# Side-chain changes in a minibinder against bacterial guanylate kinase

An isoleucine on an accessible β-strand marked the centre of this site on bacterial guanylate kinase. It offered a binder both a hydrophobic side chain to cover and a backbone to pair with.

Target sequence: MQQTKSKGRRRSRSAAHKPRGQDGPGRTGHHAPRAARPSSAKAEQQPQRREPLPLTNPVLILISAPSGGGKTTVVHQLLAARPDMTRVVTCTTREPRPGEVDGVDYYFLTAASFLKRLQAGNFLEHAIVYGHSYGTLKSEVLGKLRQGKDVLLNVDVQGAATIRERAQQDSELKRALVSVFLTPRSLEILEQRLRRRGTDSEAAIQKRLSVARREIAQWRHFDYLVISDTINEDLRRMQAIVAAEKLRVARAQAPET

Starting binder, 63 residues: MDKYLLVPATYKGKTYPLKIPEVFKDFEIKVLGEGINASWEYIHFFIELDGRKIRVVYDLNDD

Predicted complex (target, then binder):
Amino acid sequence: MQQTKSKGRRRSRSAAHKPRGQDGPGRTGHHAPRAARPSSAKAEQQPQRREPLPLTNPVLILISAPSGGGKTTVVHQLLAARPDMTRVVTCTTREPRPGEVDGVDYYFLTAASFLKRLQAGNFLEHAIVYGHSYGTLKSEVLGKLRQGKDVLLNVDVQGAATIRERAQQDSELKRALVSVFLTPRSLEILEQRLRRRGTDSEAAIQKRLSVARREIAQWRHFDYLVISDTINEDLRRMQAIVAAEKLRVARAQAPET
Amino acid sequence: MDKYLLVPATYKGKTYPLKIPEVFKDFEIKVLGEGINASWEYIHFFIELDGRKIRVVYDLNDD
């Protein structure tokens, strides 16, 4: 799922009042560590004093895929498999929709507050969608990394390019950033998926394929290319990337001598 | 009251009205080139605003 900051295309489950509650919803299981709460994030906004680095060498995983490329499922599975990994909450200036919760679905800001933060350089990424601003705060990402959490950003290729550029301006983000492009092997596979749905005209299919071609052409800008296979293989490969990246010397604490 | 600036921008020979939040009314807004279609539902435009390159997403599906 590309992250254009448009709330509507997500049909996000995060806005939903709990589906049924009987399948042990993640919130009520209280398995979630305190680090997921916004209030604990504020308490962990550290003073000027340098804090010890987390032993896990946290990473910022930036993942993109062409539309229809299966990214949403892999992202969900990766987050479910790694309790020490989390996503970030995006800021928006639009009004909450029914059932959306501030600090959970979005940080709902006034336009004036958003502008103040934008002018202060606080956003890692900012976009305007249908007259509303959306942005990811740098402090949201850094705060979670400093708690020892791995952070997952699910973005489209344009958002990924912006974030790569902005991360070069912050040594912590630059050190943590790992970018992954997930794609089917070929446009033919994407075309087969589109035709299997049976709801699109030929013209609509060709337009979607031309967009996907342009998205796939960006693959060389990423640190990793994952040719999608089964969900289980995709998850295995994503977990391998996370594990290997946390072992890089550039992120390591020196062994005791 | 929702107030917007309407800024014209071009993609493949057509002009689209970008809705920019009114809070930016006192900034010089410059459209950077033509739009690109990053997905089948959206056109991505870029503007310069207060010295920053900002992405504007135009939703081809009216909500």
């Amino acid at each position: 799922m590309q992250q254009t900051k448009s709330k509507g295309r997500r049909r996000s489950r995060s806005a939903a009042h709990k589906p049924r509650g009987q399948d042990g919803p993640g919130r009520t299981g209280h398995h979630a560590p305190r680090a997921a709460r916004p209030s604990s994030a504020k308490a962990e906004q550290q003073p000027q004093r340098r804090e010890p680095l987390p032993l896990t060498n946290p990473v910022l995983i930036l993942i993109s895929a062409p539309s229809g490329g299966g990214k949403t499922t892999v992202v969900h599975q990766l987050l479910a498999a790694r309790p020490d990994m989390t996503r970030v909450v995006t800021c928006t200036t639009r009004e909450p929709r029914p059932g959306e919760v501030d600090g959970v679905d979005y940080y709902f800001l006034t336009a004036a507050s958003f502008l103040k933060r934008l002018q202060a350089g606080n956003f890692l990424e900012h976009a305007i969608v249908y007259g509303h601003s959306y942005g990811t705060l740098k402090s949201e990402v850094l705060g979670k990394l400093r708690q020892g959490k791995d952070v997952l950003l699910n973005v489209d290729v344009q958002g990924a390019a912006t974030i790569r550029e902005r991360a070069q301006q912050d040594s912590e983000l630059k050190r943590a950033l790992v970018s992954v492009f997930l794609t089917p092997r070929s446009l033919e596979i994407l075309e087969q998926r589109l035709r299997r749905r049976g709801t699109d005209s030929e013209a609509a299919i060709q337009k979607r394929l031309s967009v996907a071609r342009r998205e796939i052409a960006q693959w060389r800008h990423f640190d990793y290319l994952v040719i999608s296979d089964t969900i289980n293989e995709d998850l295995r490969r994503m977990q391998a990337i996370v594990a290997a990246e946390k072992l890089r010397v550039a992120r390591a604490q020196a062994p005791e001598t | 009251m929702d107030k917007y600036l309407l800024v014209p921008a071009t993609y493949k020979g057509k002009t689209y009205p970008l809705k920019i939040p009114e809070v930016f009314k006192d900034f010089e807004i410059k459209v950077l080139g033509e739009g690109i279609n990053a997905s089948w539902e959206y056109i991505h435009f870029f503007i310069e605003l207060d010295g920053r390159k900002i992405r504007v997403v135009y939703d081809l599906n009216d909500d």

All structures and binding outcomes here were predicted by computation, and none was measured.

At the start, binder strand 6 paired with that isoleucine, Ile128. One binder loop lay against the target helix carrying Leu115, and another reached target Arg208. Each mutant was made from and compared with the reference, the best design up to that point.

## Tyr11→Gln and Tyr42→Gln

The Tyr11→Gln, Tyr42→Gln mutant was predicted to bind much as the reference did. Binder Tyr11, on strand 1, had only grazed target Arg214, while Tyr42, on strand 5, had no steady partner. Neither glutamine found one, and binder Asp59 left target Tyr130. The rings apparently contributed little, and the start remained the reference.

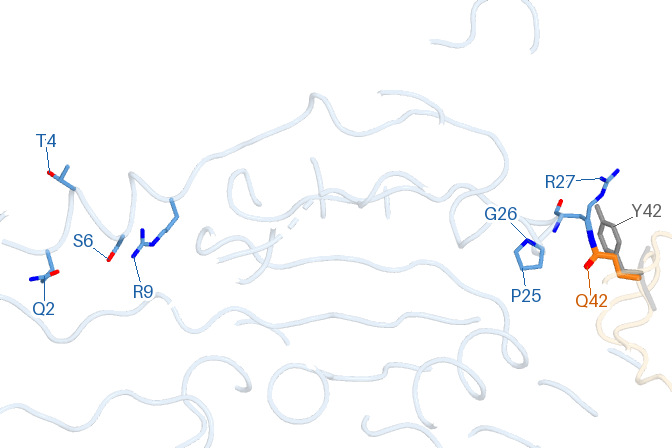
Tyr42→Gln, with the old side chain gray, the new one orange and target residues, including Gln2, Thr4 and Arg9, blue. In every panel, a dashed line is a polar contact in that particular model; the text counts only contacts that most of the models share.

## Ile54→Thr and Arg55→Tyr

The Ile54→Thr and Arg55→Tyr changes seemed to do nothing to predicted binding and were not kept. On strand 6, Thr54 traded contact with target Ile128 for hydrogen bonds to His126. Tyr55 preserved the backbone pairing but lost arginine's salt bridges to target Glu125 and Asp156. Gains and losses may have cancelled.

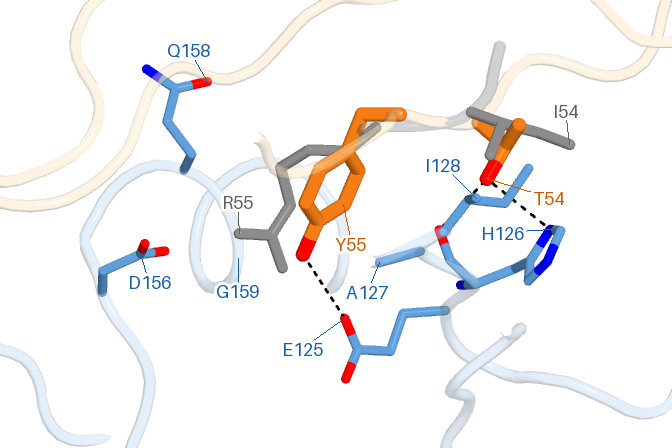
Ile54→Thr and Arg55→Tyr with target Glu125, His126, Ile128 and Asp156.

## Trp40→Pro and Tyr42→Glu

Trp40→Pro with Tyr42→Glu greatly stabilized the modelled complex, and this mutant became the reference. Loop residue Pro40 touched target Lys207 as well as Arg208, tryptophan's former partner. Glu42 hydrogen-bonded to target Tyr130, and binder Val57 extended its backbone pairing to that residue. Proline may have stiffened the loop while the carboxylate held the tyrosine in place, but their contributions could not be separated.

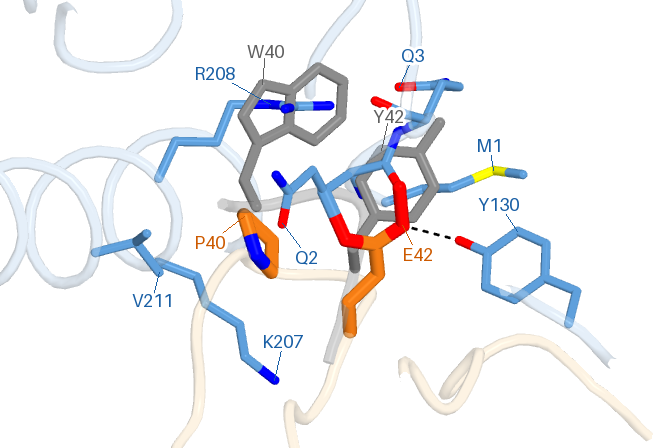
Trp40→Pro and Tyr42→Glu with target Tyr130, Lys207 and Arg208.

## Asp2→Leu and Arg55→Asn

The Asp2→Leu, Arg55→Asn mutant was expected to bind about as avidly as the reference, which stood. Near the binder's amino terminus, Leu2 rested against target His132, which aspartate had only brushed. Asn55 kept the backbone bond to target Ile128 without the salt bridges, and the binder shifted. Those bridges again looked dispensable, unless the accompanying change compensated.

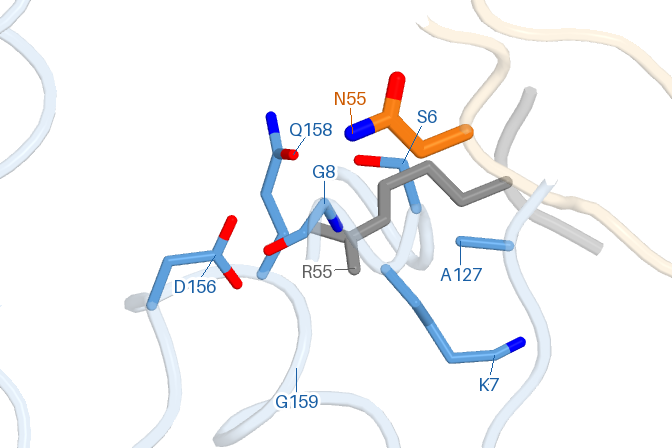
Arg55→Asn with target Ala127, Asp156 and Gln158.

## Phe24→Val and Arg55→Lys

The Phe24→Val and Arg55→Lys changes seemed to hurt predicted binding and were dropped. Loop residue Phe24 had covered target Leu115, Leu118 and His126, whereas valine scarcely reached Leu118. Lys55 bridged to target Asp156 but not Glu125, and the binder moved. Since more drastic changes at position 55 had been tolerated, the missing ring was the likelier cause.

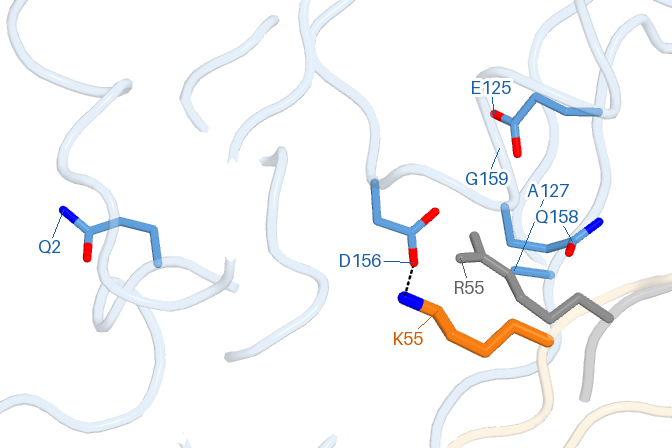
Arg55→Lys with target Glu125 and Asp156.

## Ser39→Tyr and Glu42→Tyr

Ser39→Tyr with Glu42→Tyr strongly destabilized the modelled complex, so neither was retained. On strand 4, Tyr39 exchanged serine's faint contacts with target Lys207 and Val211 for Ser67. Tyr42 lost the hydrogen bond to target Tyr130, as did the backbone of binder Val57, although binder Asp59 gained one. This suggested a role for Glu42, without excluding a cost from bulk at position 39.

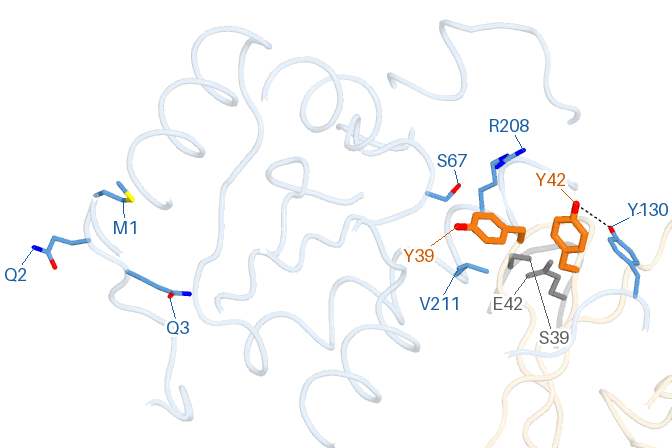
Ser39→Tyr and Glu42→Tyr with target Ser67, Tyr130 and Val211.

## Ile20→Trp and Pro40→Trp

The Ile20→Trp, Pro40→Trp mutant was predicted to bind far less avidly than the reference and was set aside. Trp20, on strand 2, still met target Ile128, but its neighbour Pro21 left target Gly131. Trp40 kept target Arg208 and lost Lys207. Crowding at the centre, a looser loop, or both could have been responsible.

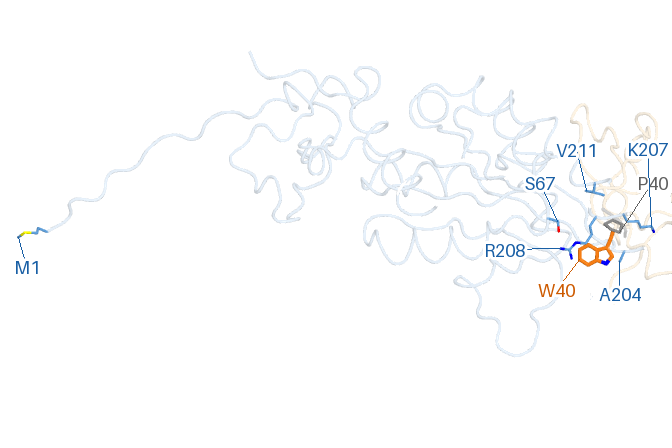
Pro40→Trp with target Ala204, Lys207 and Arg208.

## Val23→Tyr and Asn37→Leu

The Val23→Tyr and Asn37→Leu changes seemed to help predicted binding, and both entered the reference. Loop residue Tyr23 kept valine's contacts with target Ala111 and Leu115, reached Thr93, and hydrogen-bonded to Thr93 and Ser133. On strand 4, Leu37 retained target Lys207 while adding Val211 and a backbone hydrogen bond to Arg214. Both side chains plausibly buried more nonpolar surface.

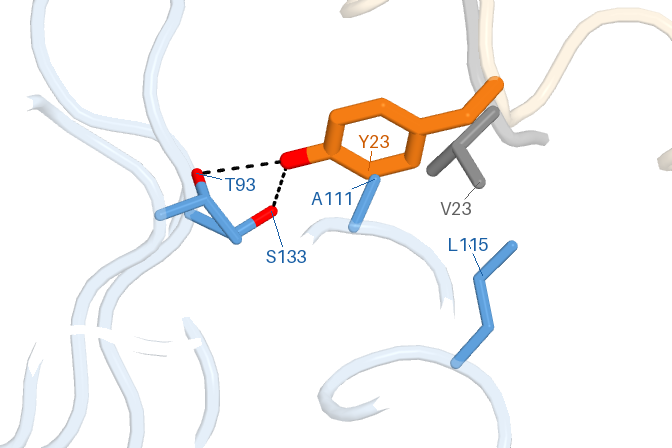
Val23→Tyr with target Thr93, Ala111, Leu115 and Ser133.

## Tyr4→Trp and Pro21→Ser

Tyr4→Trp with Pro21→Ser severely destabilized the computed complex and was discarded. Trp4, on strand 1, lay against target Gly131 as tyrosine had. Ser21, on strand 2, lost proline's close fit to target Ile128 and Gly131, and binder Tyr23 lost its hydrogen bonds. The rigid proline may have positioned the following loop as well as covering the target strand.

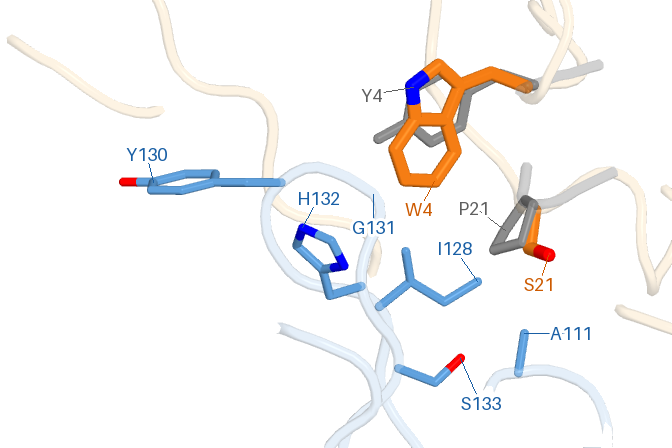
Tyr4→Trp and Pro21→Ser with target Ile128, Gly131 and Ser133.

## Leu37→Tyr and Glu41→Met

The Leu37→Tyr, Glu41→Met mutant was expected to bind less avidly, leaving the reference in place. Tyr37 merely skimmed target Val211 and Arg214, without leucine's packing or backbone bond. In the adjacent loop, neutral Met41 could not replace glutamate's salt bridge to target Arg208. Either loss could have loosened the hold on this helix.

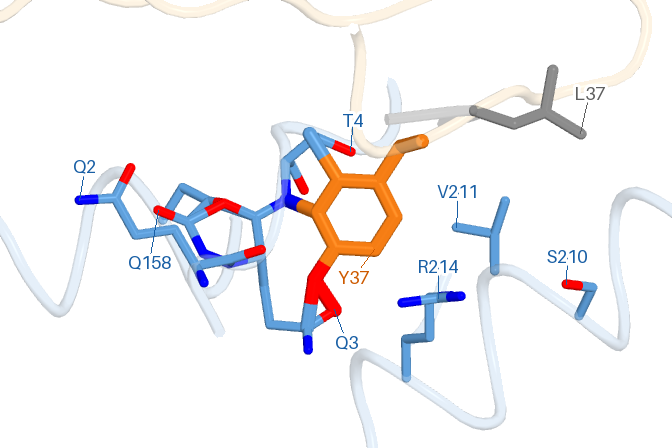
Leu37→Tyr with target Ser210, Val211 and Arg214.

## Ile20→Val and Leu49→Glu

The Ile20→Val and Leu49→Glu changes seemed to hurt predicted binding badly and were not adopted. The shorter Val20 hardly reached target Ile128, and Glu49, on strand 5, lost leucine's light contact with target His126 and Ile128. The binder shifted, separating its Phe24 from target Leu115. Thinner packing and a new charge nearby may both have disturbed the hydrophobic centre.

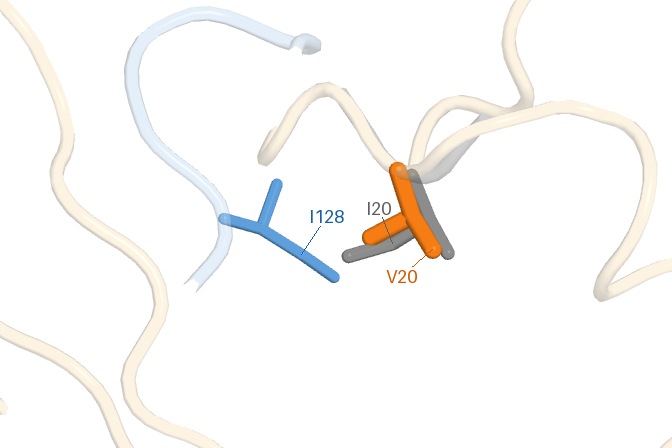
Ile20→Val with target Ile128, the old binder superimposed on the new pose.

## Tyr23→Phe and Arg52→Leu

Tyr23→Phe with Arg52→Leu left the predicted stability of the complex essentially unchanged, and the reference stayed. Phe23 gave up the hydrogen bonds but still covered target Thr93, Ala111 and Leu115. Leu52, on strand 6, touched target Leu118 as arginine had. The ring at position 23 therefore appeared to matter more than its hydroxyl.

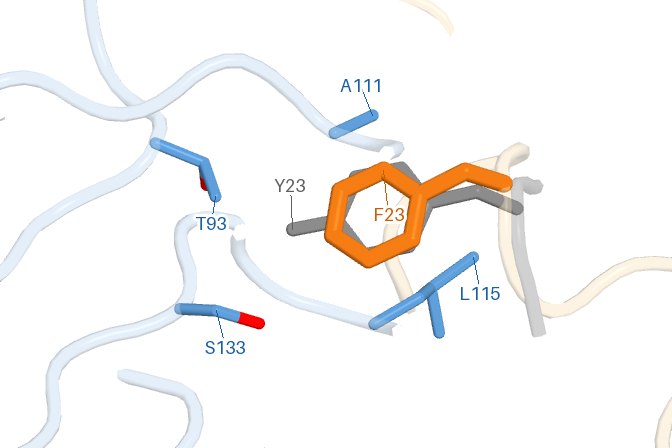
Tyr23→Phe with target Thr93, Ala111, Leu115 and Ser133.

## Ile20→Met and Phe46→Tyr

The Ile20→Met, Phe46→Tyr mutant was predicted to bind less avidly than the reference and was dropped. Met20 still met target Ile128, and Tyr46, on strand 5, still met target Gln158, so the local contacts did not explain the result. Farther away, binder Glu41 lost its salt bridge to target Arg208.

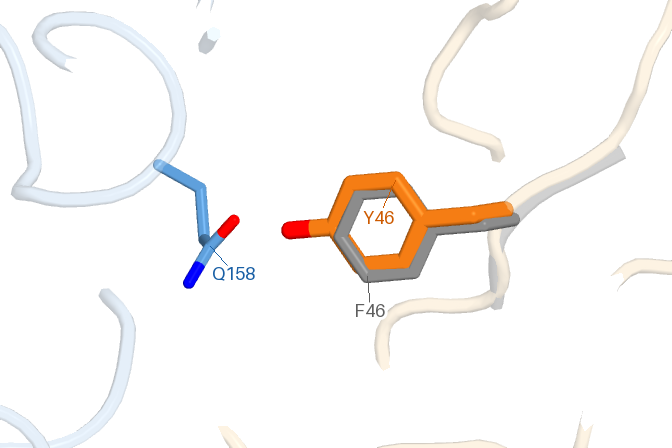
Phe46→Tyr with target Gln158.

## Tyr23→Leu and Arg52→Tyr

The Tyr23→Leu and Arg52→Tyr changes seemed to hurt modelled binding and were not kept. Leu23 held target Ala111 and Leu115 but lost Thr93 and Ser133. Tyr52 left target Leu118 for a glancing contact with Gln119, and the binder moved. Leucine perhaps lacked an aromatic ring's reach, although position 52 may have shared the blame.

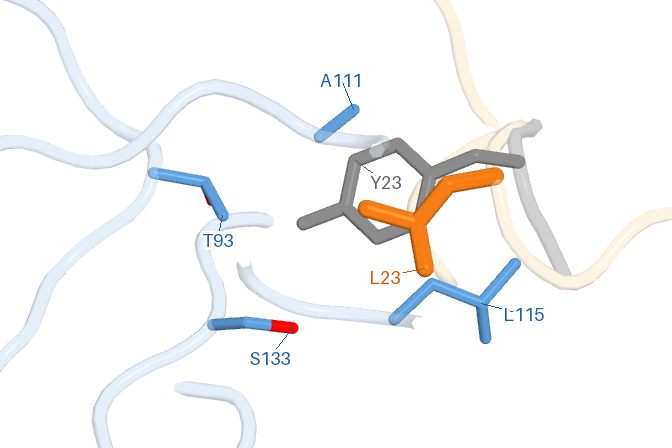
Tyr23→Leu with target Thr93, Ala111 and Leu115.

## Tyr4→Ser and Ile54→Val

Tyr4→Ser with Ile54→Val left the modelled complex about as stable as before, and neither was carried forward. Ser4 lost contact with target Gly131, while Val54 kept target His126 and Ile128 and added Ala127. The ring at position 4 seemed expendable, and a smaller β-branched residue at 54 acceptable.

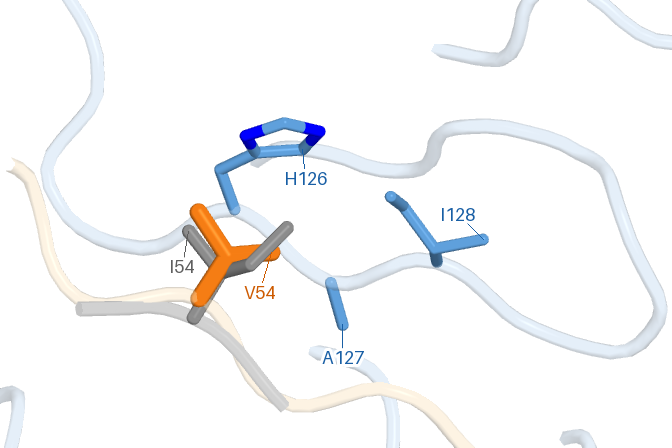
Ile54→Val with target His126, Ala127 and Ile128.

## Lys19→Asn and Ile54→Tyr

The Lys19→Asn, Ile54→Tyr mutant was expected to bind far less avidly than the reference and was discarded. Position 19, on strand 2, remained marginal to the interface. Tyr54 reached target Leu118 at the expense of Ile128, and binder Phe24 lost target His126. The large ring may have fitted poorly between the target's strand and helix.

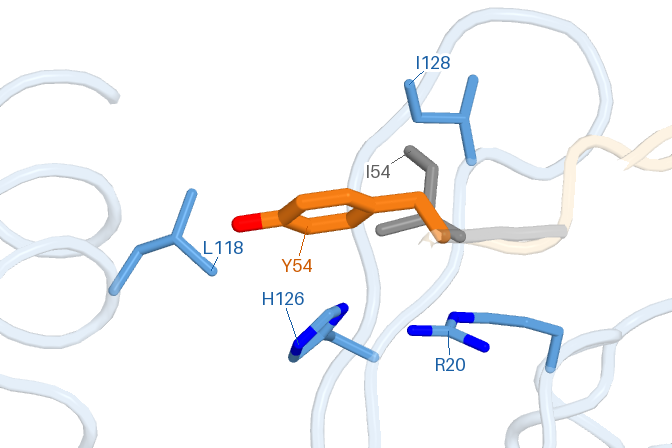
Ile54→Tyr with target Leu118, His126 and Ile128.

## Phe27→Tyr and Ala38→Leu

The Phe27→Tyr and Ala38→Leu changes seemed to hurt predicted binding greatly, so the reference stood. Loop residue Tyr27 hydrogen-bonded to target Gln119 but lost Leu118. Leu38, on strand 4, made only faint contacts, as alanine had. Meanwhile binder Leu37 lost target Val211, and binder Glu41 its salt bridge, suggesting that the added bulk disturbed these neighbours.

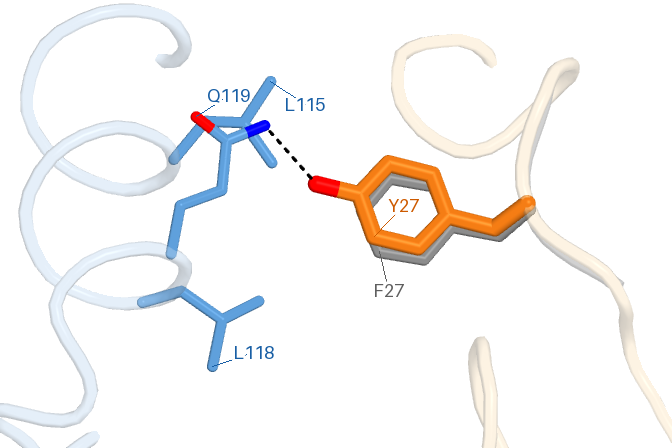
Phe27→Tyr with target Leu115, Leu118 and Gln119.

## Arg52→Ile and Ile54→Thr

Arg52→Ile with Ile54→Thr stabilized the modelled complex, and both were kept. Ile52 added target Gln119 to the existing Leu118 contact. Thr54 hydrogen-bonded to target His126, this time without losing Ile128. Elsewhere, binder Ile36 gained target Arg214, and binder Phe24 lost His126. Thr54 had brought no gain alongside Tyr55, so any benefit from it probably depended on its neighbours.

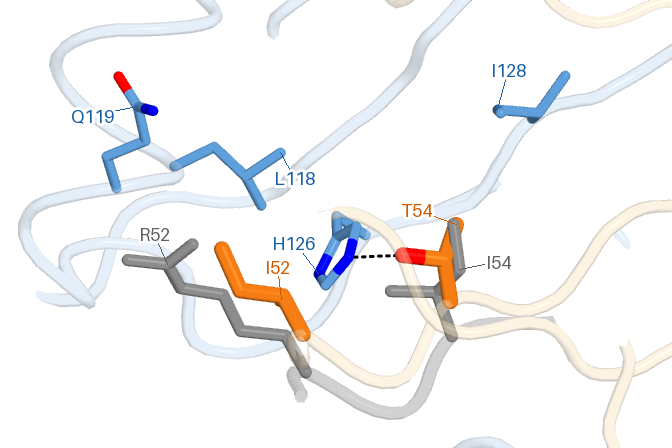
Arg52→Ile and Ile54→Thr with target Leu118, Gln119, His126 and Ile128.

## The resulting design and the target's preferences

This last mutant was the best overall, with predicted binding far better than the start's. It carried Val23→Tyr, Asn37→Leu, Trp40→Pro, Tyr42→Glu, Arg52→Ile and Ile54→Thr.

Final sequence: MDKYLLVPATYKGKTYPLKIPEYFKDFEIKVLGEGILASPEEIHFFIELDGIKTRVVYDLNDD

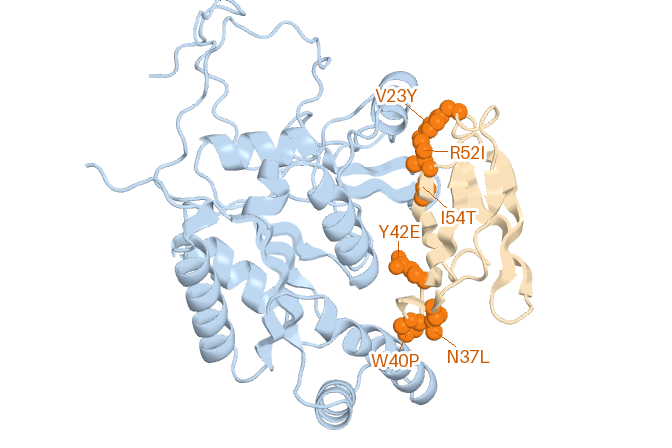
The whole final complex, with the target pale blue, the binder pale orange and side chains that differ from the start as orange spheres.

Because changes came in pairs, the preferences of single positions remained inferences. At the centre, the predictions favored backbone pairing of binder residues 55 and 57 with the target's Ile128–Tyr130 segment. Binder Ile20 and Pro21 covered the isoleucine, and Glu42 hydrogen-bonded to the tyrosine. Position 54 suited a compact β-branched side chain, while the salt bridges of Arg55 appeared optional.

Against the target's Leu115 helix, the predictions favored aromatic rings at binder positions 23, 24 and 27, with phenylalanine at the latter two, and isoleucine at 52 together with Thr54. Against the Arg208 helix, they favored leucine at 37, proline at 40 and a negative charge at 41.

The changes to avoid, judging from mutants with weaker predicted binding, were replacing binder Ile20 or Pro21, removing the rings at 23 or 24, placing a charge at 49, putting tyrosine at 27, 52 or 54, and adding bulk at 37 through 40.